# Fitting a nanobody to a Ryr domain

A surface that mixes charges with aromatic rings poses a double problem: a binder has to cover the rings with nonpolar groups while finding partners for the polar atoms it takes out of water. This mostly helical site, on a ryanodine receptor Ryr domain-containing protein, set acids and lysines among tryptophan, tyrosine and histidine side chains.

The target, possibly a single domain of the full protein: MNQNIELIAKVCHSVNKAYCESINDFSQVDWEDAPEWQVDSAINGVKYHLENDVTPEQSHESWLKQKLEEGWVYGKEKDAELKTHPCIMRYDELPKRQQAKDKLFKSVVDSFKGQQHV

The starting nanobody: QVQLQESGGGLVQAGGSLRLSCAASGTDFEYNVMGWYRQAPGKERELVAGIGGLGGTDYADSVKSRFTISRDNAKNTVYLQMNSLKPEDTAVYYCAAGMPFMDYYDYWGQGTQVTVSS

Predicted starting complex, target first:
Amino acid sequence: MNQNIELIAKVCHSVNKAYCESINDFSQVDWEDAPEWQVDSAINGVKYHLENDVTPEQSHESWLKQKLEEGWVYGKEKDAELKTHPCIMRYDELPKRQQAKDKLFKSVVDSFKGQQHV
Amino acid sequence: QVQLQESGGGLVQAGGSLRLSCAASGTDFEYNVMGWYRQAPGKERELVAGIGGLGGTDYADSVKSRFTISRDNAKNTVYLQMNSLKPEDTAVYYCAAGMPFMDYYDYWGQGTQVTVSS
Repeated sequence: MNQNIELIAKVCHSVNKAYCESINDFSQVDWEDAPEWQVDSAINGVKYHLENDVTPEQSHESWLKQKLEEGWVYGKEKDAELKTHPCIMRYDELPKRQQAKDKLFKSVVDSFKGQQHV
Repeated sequence: QVQLQESGGGLVQAGGSLRLSCAASGTDFEYNVMGWYRQAPGKERELVAGIGGLGGTDYADSVKSRFTISRDNAKNTVYLQMNSLKPEDTAVYYCAAGMPFMDYYDYWGQGTQVTVSS
């Protein structure tokens, strides 16, 4: 059980790294070199998607609703004092690069959810 | 609605200890990446420590070995144990929460003042 979740997380990490490289982002290390915090984050992200059927759009819109209620506005830089954030916009207005990472993660996890029937 | 409430700040002599707490509500806390940031007057806010939902930790070099981050998922609470405090640790300390699979979700507490006298 836990081995399967860790394997899924490794796949998610590898897919994200490959995607980042396709858009000239070489900042991601191999899974074996990833810091403990990042490994933890990936494994827990897999658990979240296995236990919940929440799309990236749903997560974003929920976050956005709260930020708007708290008085946050769009700004090029994150600034908690000014309450600005670059992602204060509807999900479909986010850059495609941003949307792609979230969709890829969920798609990998979802491919393992429905494997029982032939 | 995600809400974060810090507590445990105060005035302490150099060499002393404090334990900060951050109570979270309105979120699936066990999946959150939690962190402590600090901001001294005239300085930018900086990461102090982070902890993933499975307990993976990371620390700023300036606090490594002196500070310990921990979490209690049953109480939806993250802690920062600060030992061997120095005057340069004086700052407002902020609790933050994010989702493990998205790099733009940030929720912030109101902050708690820590003042270390020489």

All structures and outcomes here were computed, and no claim about binding was tested by experiment. Residues are numbered sequentially along each chain, without an antibody numbering scheme.

In the starting model, the binder's CDR1 loop lay by target Y48, its CDR2 by target D40, and its CDR3 stretched from target S41 to H60, W63 and K78. Each mutant was compared with the working design, meaning the best one found up to that point.

## CDR2 and its surroundings

The CDR2 changes G55I and T57E gave a mutant expected to be a much weaker binder. The backbone of G55 had hydrogen-bonded to target D40, while T57 only grazed target E36 and W37. The mutant could not be placed reliably, so its contacts were unknown. A branched side chain may have strained the turn, or the new glutamate may have been repelled by the nearby acids.

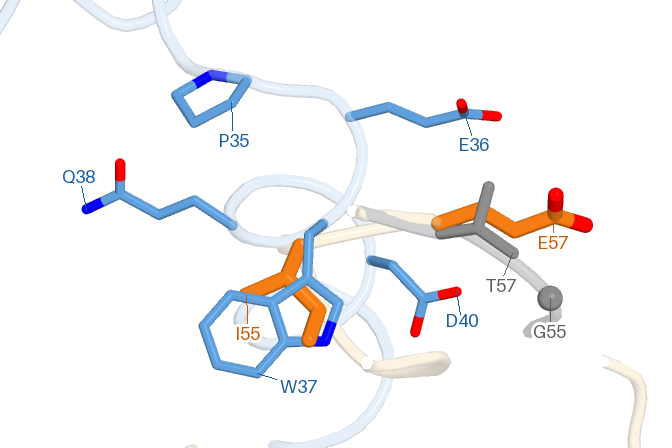
G55I and T57E laid onto the earlier design's pose near target E36, W37 and D40, with old side chains gray, new ones orange and target residues blue. Throughout, dashed lines are the polar contacts of just the one model drawn; some don't hold up in repeat predictions, and the text doesn't count them.

With L54Y and G56M, also in CDR2, the expectation was a weaker binder. Both original residues had made backbone hydrogen bonds to target D40, and L54 had also rested against D40, I43 and N44. No dependable pose emerged. Two larger side chains might have crowded the loop against the helix, but neither could be blamed individually.

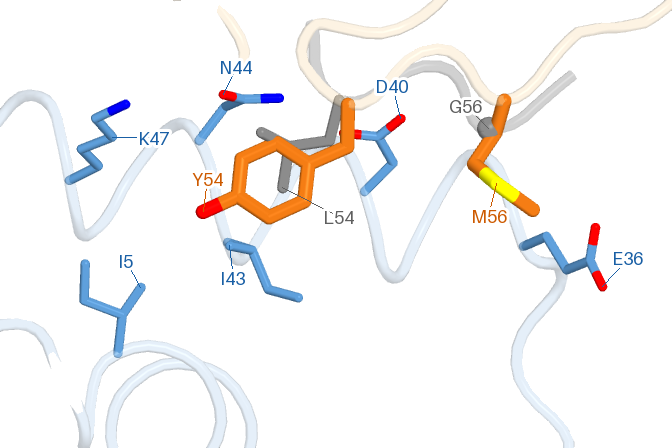
L54Y and G56M beside target E36, D40, I43 and N44.

A mutant combining E30G in CDR1 with G55S in CDR2 was expected to bind far more weakly. The original residues had bonded through their backbones, E30 to target N44 and G55 to target D40. Such bonds can in principle survive a change of side chain, and with the mutant's position uncertain, the contacts offered no explanation.

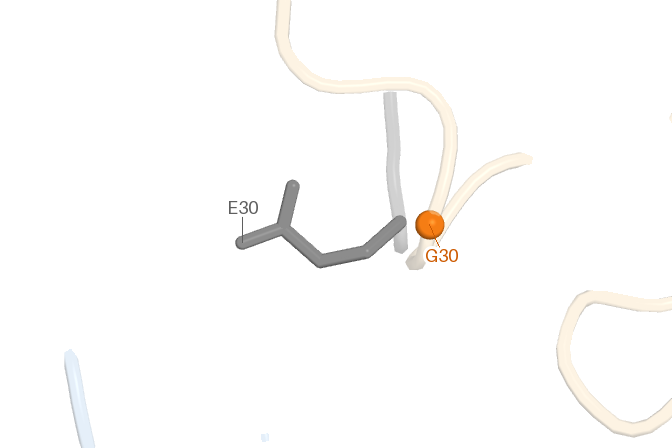
E30G, with no target residue near enough to be drawn.

G56T, made alone in CDR2, was expected to yield a stronger binder. Threonine kept the glycine's backbone bond to target D40, added a side-chain hydrogen bond to it, and settled against E36 and D40. A short side chain with a hydroxyl suits an exposed carboxylate, and this gain apparently outweighed the loss of the backbone bonds from binder E30 and G55 and of binder D58's contact with target W37. This mutant became the working design.

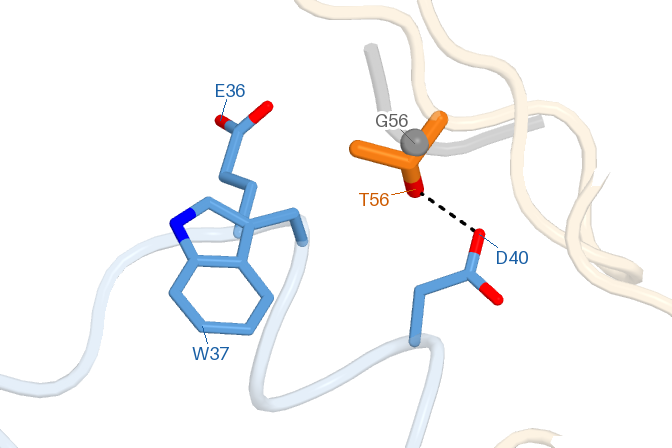
G56T with target E36, W37 and D40.

## CDR3 and the neighboring loops

Three CDR3 changes, F101W, Y104D and Y107W, together produced what was expected to be a much stronger binder. W101 stayed against target Y48 and H49, though it lost the phenylalanine's contact with target F105. W107 still lay on target W63 and now hydrogen-bonded to Q66, a bond the tyrosine had not made.

Binder Y104 had bonded to target H60 and touched W63, H85, C87 and Q98 as well. The smaller D104 kept the C87 contact and made backbone bonds to K78 and H85. Next door, binder Y105 left target S59 and gained hydrogen bonds to H60 and Q98, perhaps using room that the removed ring had freed. The credit could not be divided, and all three changes entered the working design.

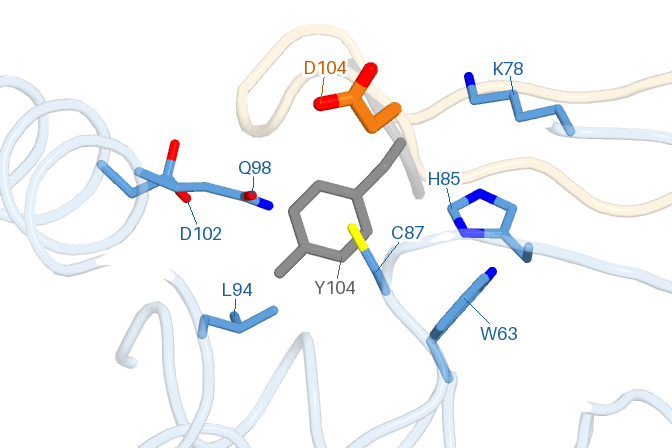
Y104D among target W63, K78, H85, C87 and Q98.

A much weaker binder was expected when M102K was paired with D104Y in CDR3. Binder M102 had fitted against target P56, S59 and D102, and lysine traded that fit for a salt bridge to D102. The restored tyrosine touched target C87 and Q98 and bonded to D102, but lacked the backbone bonds to K78 and H85.

Elsewhere, binder Y105 lost its bond to target Q98, binder Q39 its bond to E81, and binder D28 its contact with Y48. A salt bridge must repay the cost of stripping water from both charges, and this one did not appear to offset the losses.

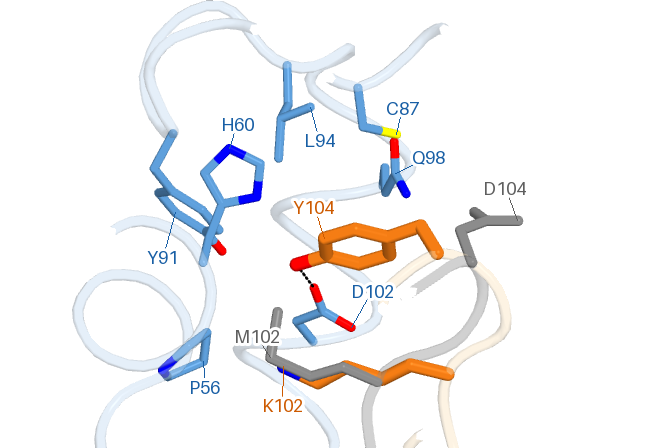
M102K and D104Y near target P56, H60, C87, Q98 and D102.

L54A in CDR2 and Y105W in CDR3 made a mutant that was expected to be far weaker as a binder. L54 had covered target D40 and I43, while binder Y105 had lain against H60 and W63 and bonded to H60 and Q98. The new complex was too uncertain to interpret. Alanine offers less nonpolar surface and tryptophan lacks tyrosine's hydroxyl, so either could have contributed.

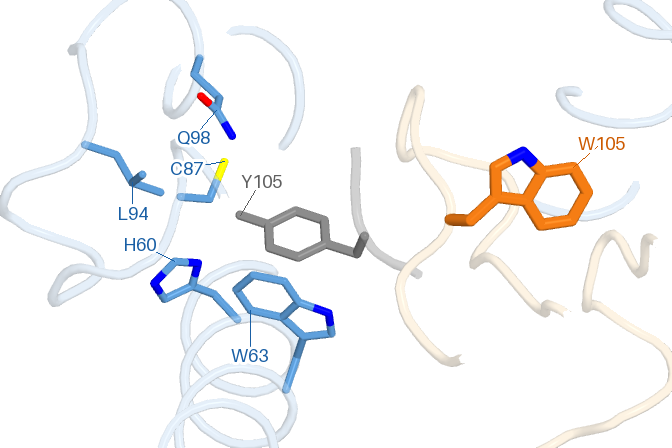
Y105W laid onto the earlier design's pose, by target H60, W63 and Q98.

The combination of Y31F in CDR1 with D104S and Y105S in CDR3 was also expected to bind much more weakly, and it had no trustworthy placement. Y31 had rested on target K47, Y48 and E51 and bonded to E51, and phenylalanine kept its ring without the hydroxyl. The serines were more drastic, removing the acid beside target K78 and the ring over H60 and W63, though their separate effects were unknown.

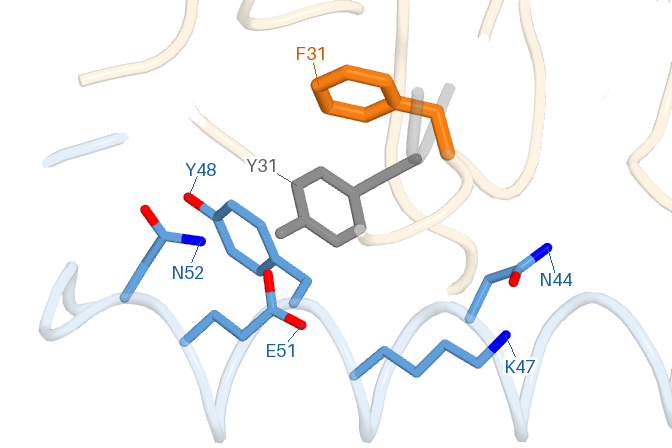
Y31F near target K47, Y48 and E51.

M102R by itself was enough to make the expected binding much weaker. An arginine in CDR3 might have paired with target D102, but no convincing pose was found. As with the earlier lysine, a positive charge had replaced a methionine that fitted against target P56, S59 and D102. The likely lesson was that this spot favored a flexible nonpolar chain despite the adjacent acid.

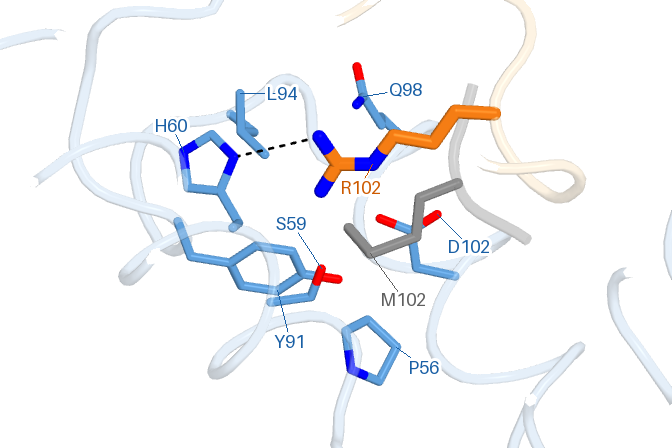
M102R with target P56, S59, H60 and D102.

The mutant carrying D28T, T56S and D104E, one change in each CDR, was expected to be a considerably weaker binder. S56 preserved the threonine's contacts with target E36 and D40, and binder G55 regained its backbone bond to D40. T28, however, only brushed target Y48, against which D28 had rested. E104 reached target Q98 but gave up the aspartate's contact with C87 and its backbone bonds to K78 and H85.

Binder Y105 also lost its bond to target H60, and the framework lost contacts with target E69 and A80. The pattern suggested that a side chain one carbon longer at 104 had unsettled CDR3, although that change was not isolated.

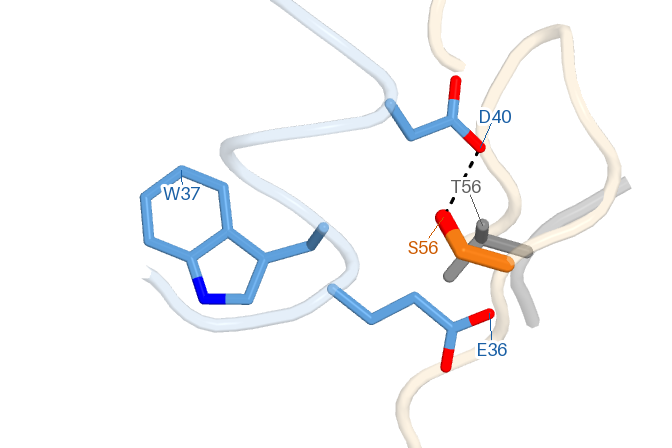
T56S beside target E36, W37 and D40.

## The target helix from D40 to E51

For the single CDR1 change Y31Q, the expected result was a far weaker binder. Tyrosine had spread its ring over target K47, Y48 and E51 and hydrogen-bonded to E51. Glutamine can also donate a hydrogen bond, but it has no comparable broad, rigid face. The mutant could not be docked with confidence, so the importance of the ring remained an inference.

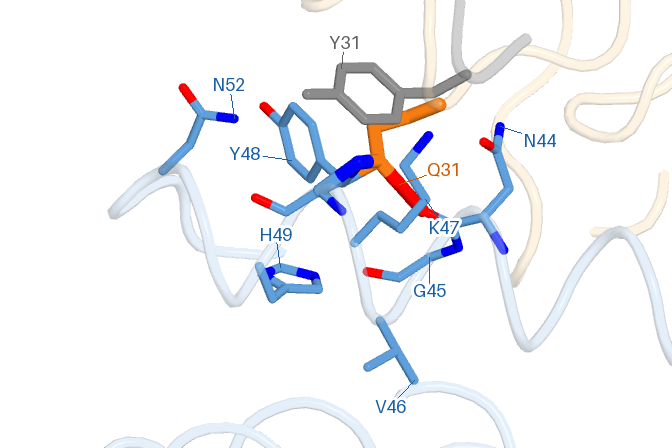
Y31Q near target N44, K47, Y48 and N52.

Changing L54M in CDR2 along with Y105V in CDR3 gave another mutant expected to bind much more weakly, again with no reliable model of the complex. Methionine was a fairly mild substitute for the leucine on target D40 and I43. Valine, by contrast, could supply neither the ring that met target H60 and W63 nor the hydroxyl available to H60 and Q98, making it the likelier, though unproven, cause.

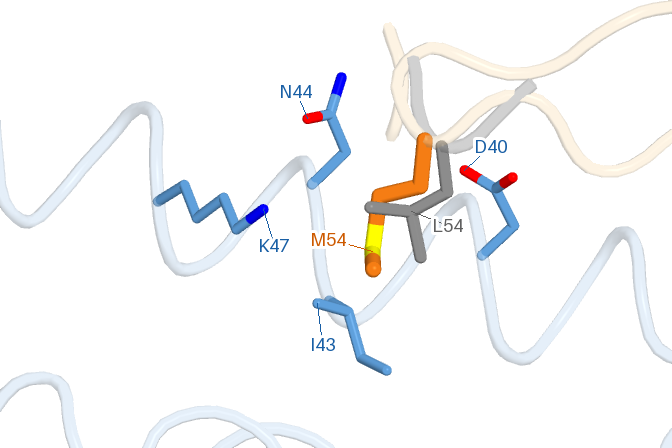
L54M with target D40, I43, N44 and K47.

P100G and D103P, both in CDR3, were together expected to make a stronger binder. P100 had sat against target S41 and N44 with a backbone bond to S41, whereas glycine hardly reached S41. D103 had held no consistent contact, but proline made a backbone bond to target K78. Binder W101 also gained contacts with target N44 and G45, and binder T56 with W37.

Glycine permits backbone angles that proline forbids, so moving the rigid residue along the loop may have let W101 approach the helix while steadying the stretch near K78. Both changes were carried into the working design.

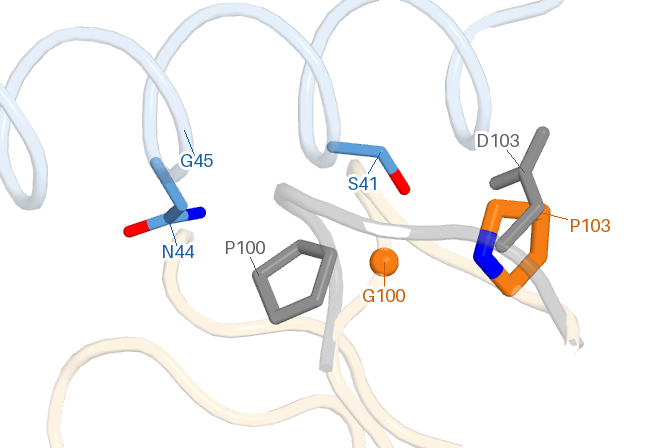
P100G and D103P, with target S41, N44 and G45.

G55S, now made alone in CDR2, was expected to be about as strong a binder as the working design and was not kept. Glycine and serine alike only skimmed target D40. This cast some suspicion on E30G in the earlier pair, but the design had changed since then, and G55 no longer had a bond to lose.

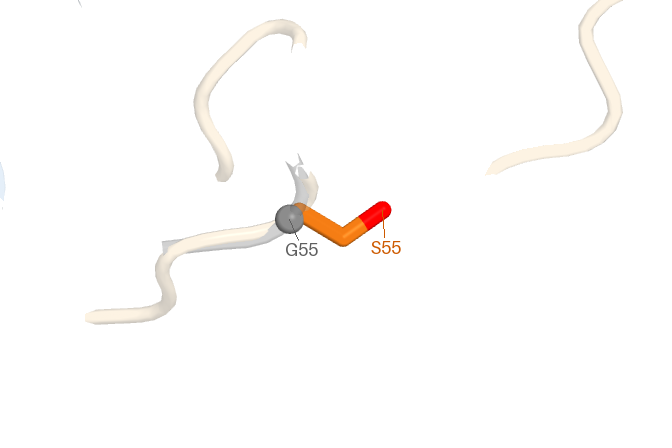
G55S, with no target residue close enough to appear.

Y31F on its own in CDR1 left the expected binding strength essentially unchanged, and the working design retained tyrosine. Phenylalanine lost the hydrogen bond to target E51 but still covered K47, Y48 and E51. The contacts of binder D28 with Y48 and binder T56 with W37 also lapsed. Set beside Y31Q, this suggested that the ring mattered more than the hydroxyl, and it pointed toward the serines as the trouble in the earlier Y31F mutant.

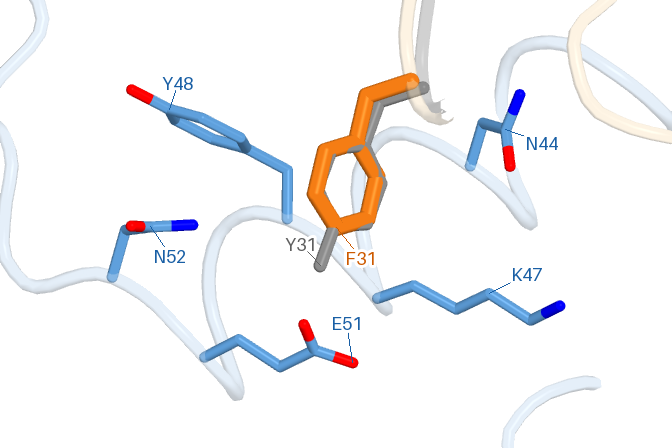
Y31F alongside target K47, Y48 and E51.

## CDR2 and the other loops in combination

G53K with L54A in CDR2 was expected to give a much weaker binder. The backbones of both G53 and L54 had bonded to target D40, and the leucine had also shielded I43. The mutant's placement was unresolved. Lysine offered a charge complementary to D40, but it may not have fitted where glycine had sat, and alanine removed most of the leucine's surface.

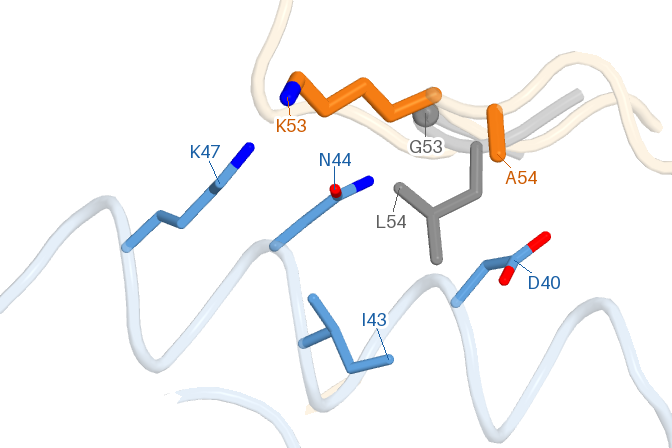
G53K and L54A by target D40, I43, N44 and K47.

Far weaker binding was expected from the mutant with Y31H in CDR1 and M102R and W107A in CDR3. No credible pose was obtained. Histidine put a smaller, more polar ring where tyrosine had met target K47 and Y48, and alanine removed the side chain that had touched W63 and bonded to Q66. Because M102R had already been damaging alone, little could be concluded about the other two changes.

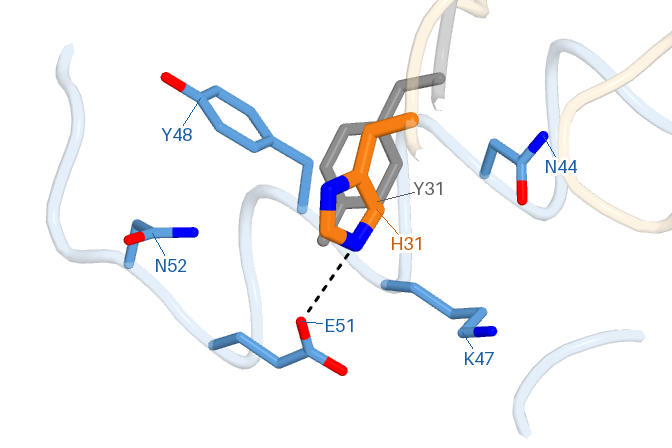
Y31H near target K47, Y48 and E51.

G53P and L54V in CDR2, joined by P103K in CDR3, likewise gave a mutant expected to be a much weaker binder, with no settled position on the target. Proline lacks the backbone NH with which G53 could bond to target D40, and valine has less reach than the leucine that met I43. Lysine placed a positive charge where P103 had bonded to target K78, itself positive. Any of these could have contributed.

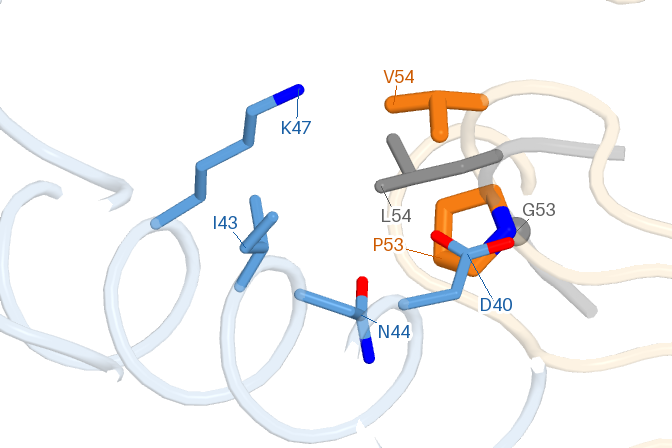
G53P and L54V with target D40, I43, N44 and K47.

## What the predictions favored at this site

The best design overall carried G56T, P100G, F101W, D103P, Y104D and Y107W. It had a confidently modelled interface and was expected to be a much stronger binder than the starting nanobody.

Its sequence: QVQLQESGGGLVQAGGSLRLSCAASGTDFEYNVMGWYRQAPGKERELVAGIGGLGTTDYADSVKSRFTISRDNAKNTVYLQMNSLKPEDTAVYYCAAGMGWMPDYDWWGQGTQVTVSS

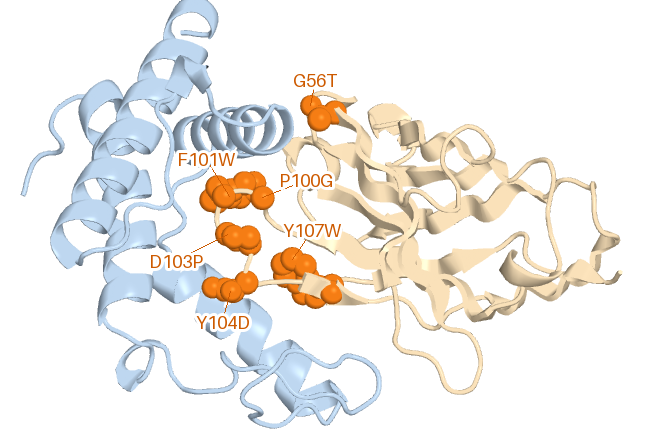
The whole final complex, with the target pale blue, the binder pale orange and side chains that differ from the start shown as orange spheres.

At target D40, the predictions favored backbone bonds from binder G53 and L54, plus a small hydroxyl-bearing side chain at 56. Around target Y48 they favored aromatic rings, with tyrosine or phenylalanine at binder 31 and, as part of a group of changes, tryptophan at 101. Leucine at 54 and tyrosine at 105 looked worth preserving, although they were only ever replaced alongside other residues.

In CDR3, the preferred arrangement had glycine at 100, uncharged methionine at 102, proline at 103 and a short aspartate at 104, with the backbone bonding to target K78 and H85. Binder Y105 and W107 covered target W63, and binder D106 formed a salt bridge with K78. The framework extended the interface, with binder Q1 and V2 at target Q66, Q39 at E81, and W108 at W72 and A80.

The predictions argued most directly against arginine at binder 102 and glutamine at 31. Less directly, they discouraged longer side chains at 104, loss of the tyrosine at 105, and bulk or proline at 53. Although the site carried several acids, adding positive charge never helped in these models, which favored well-fitted rings and short polar groups supported by backbone hydrogen bonds.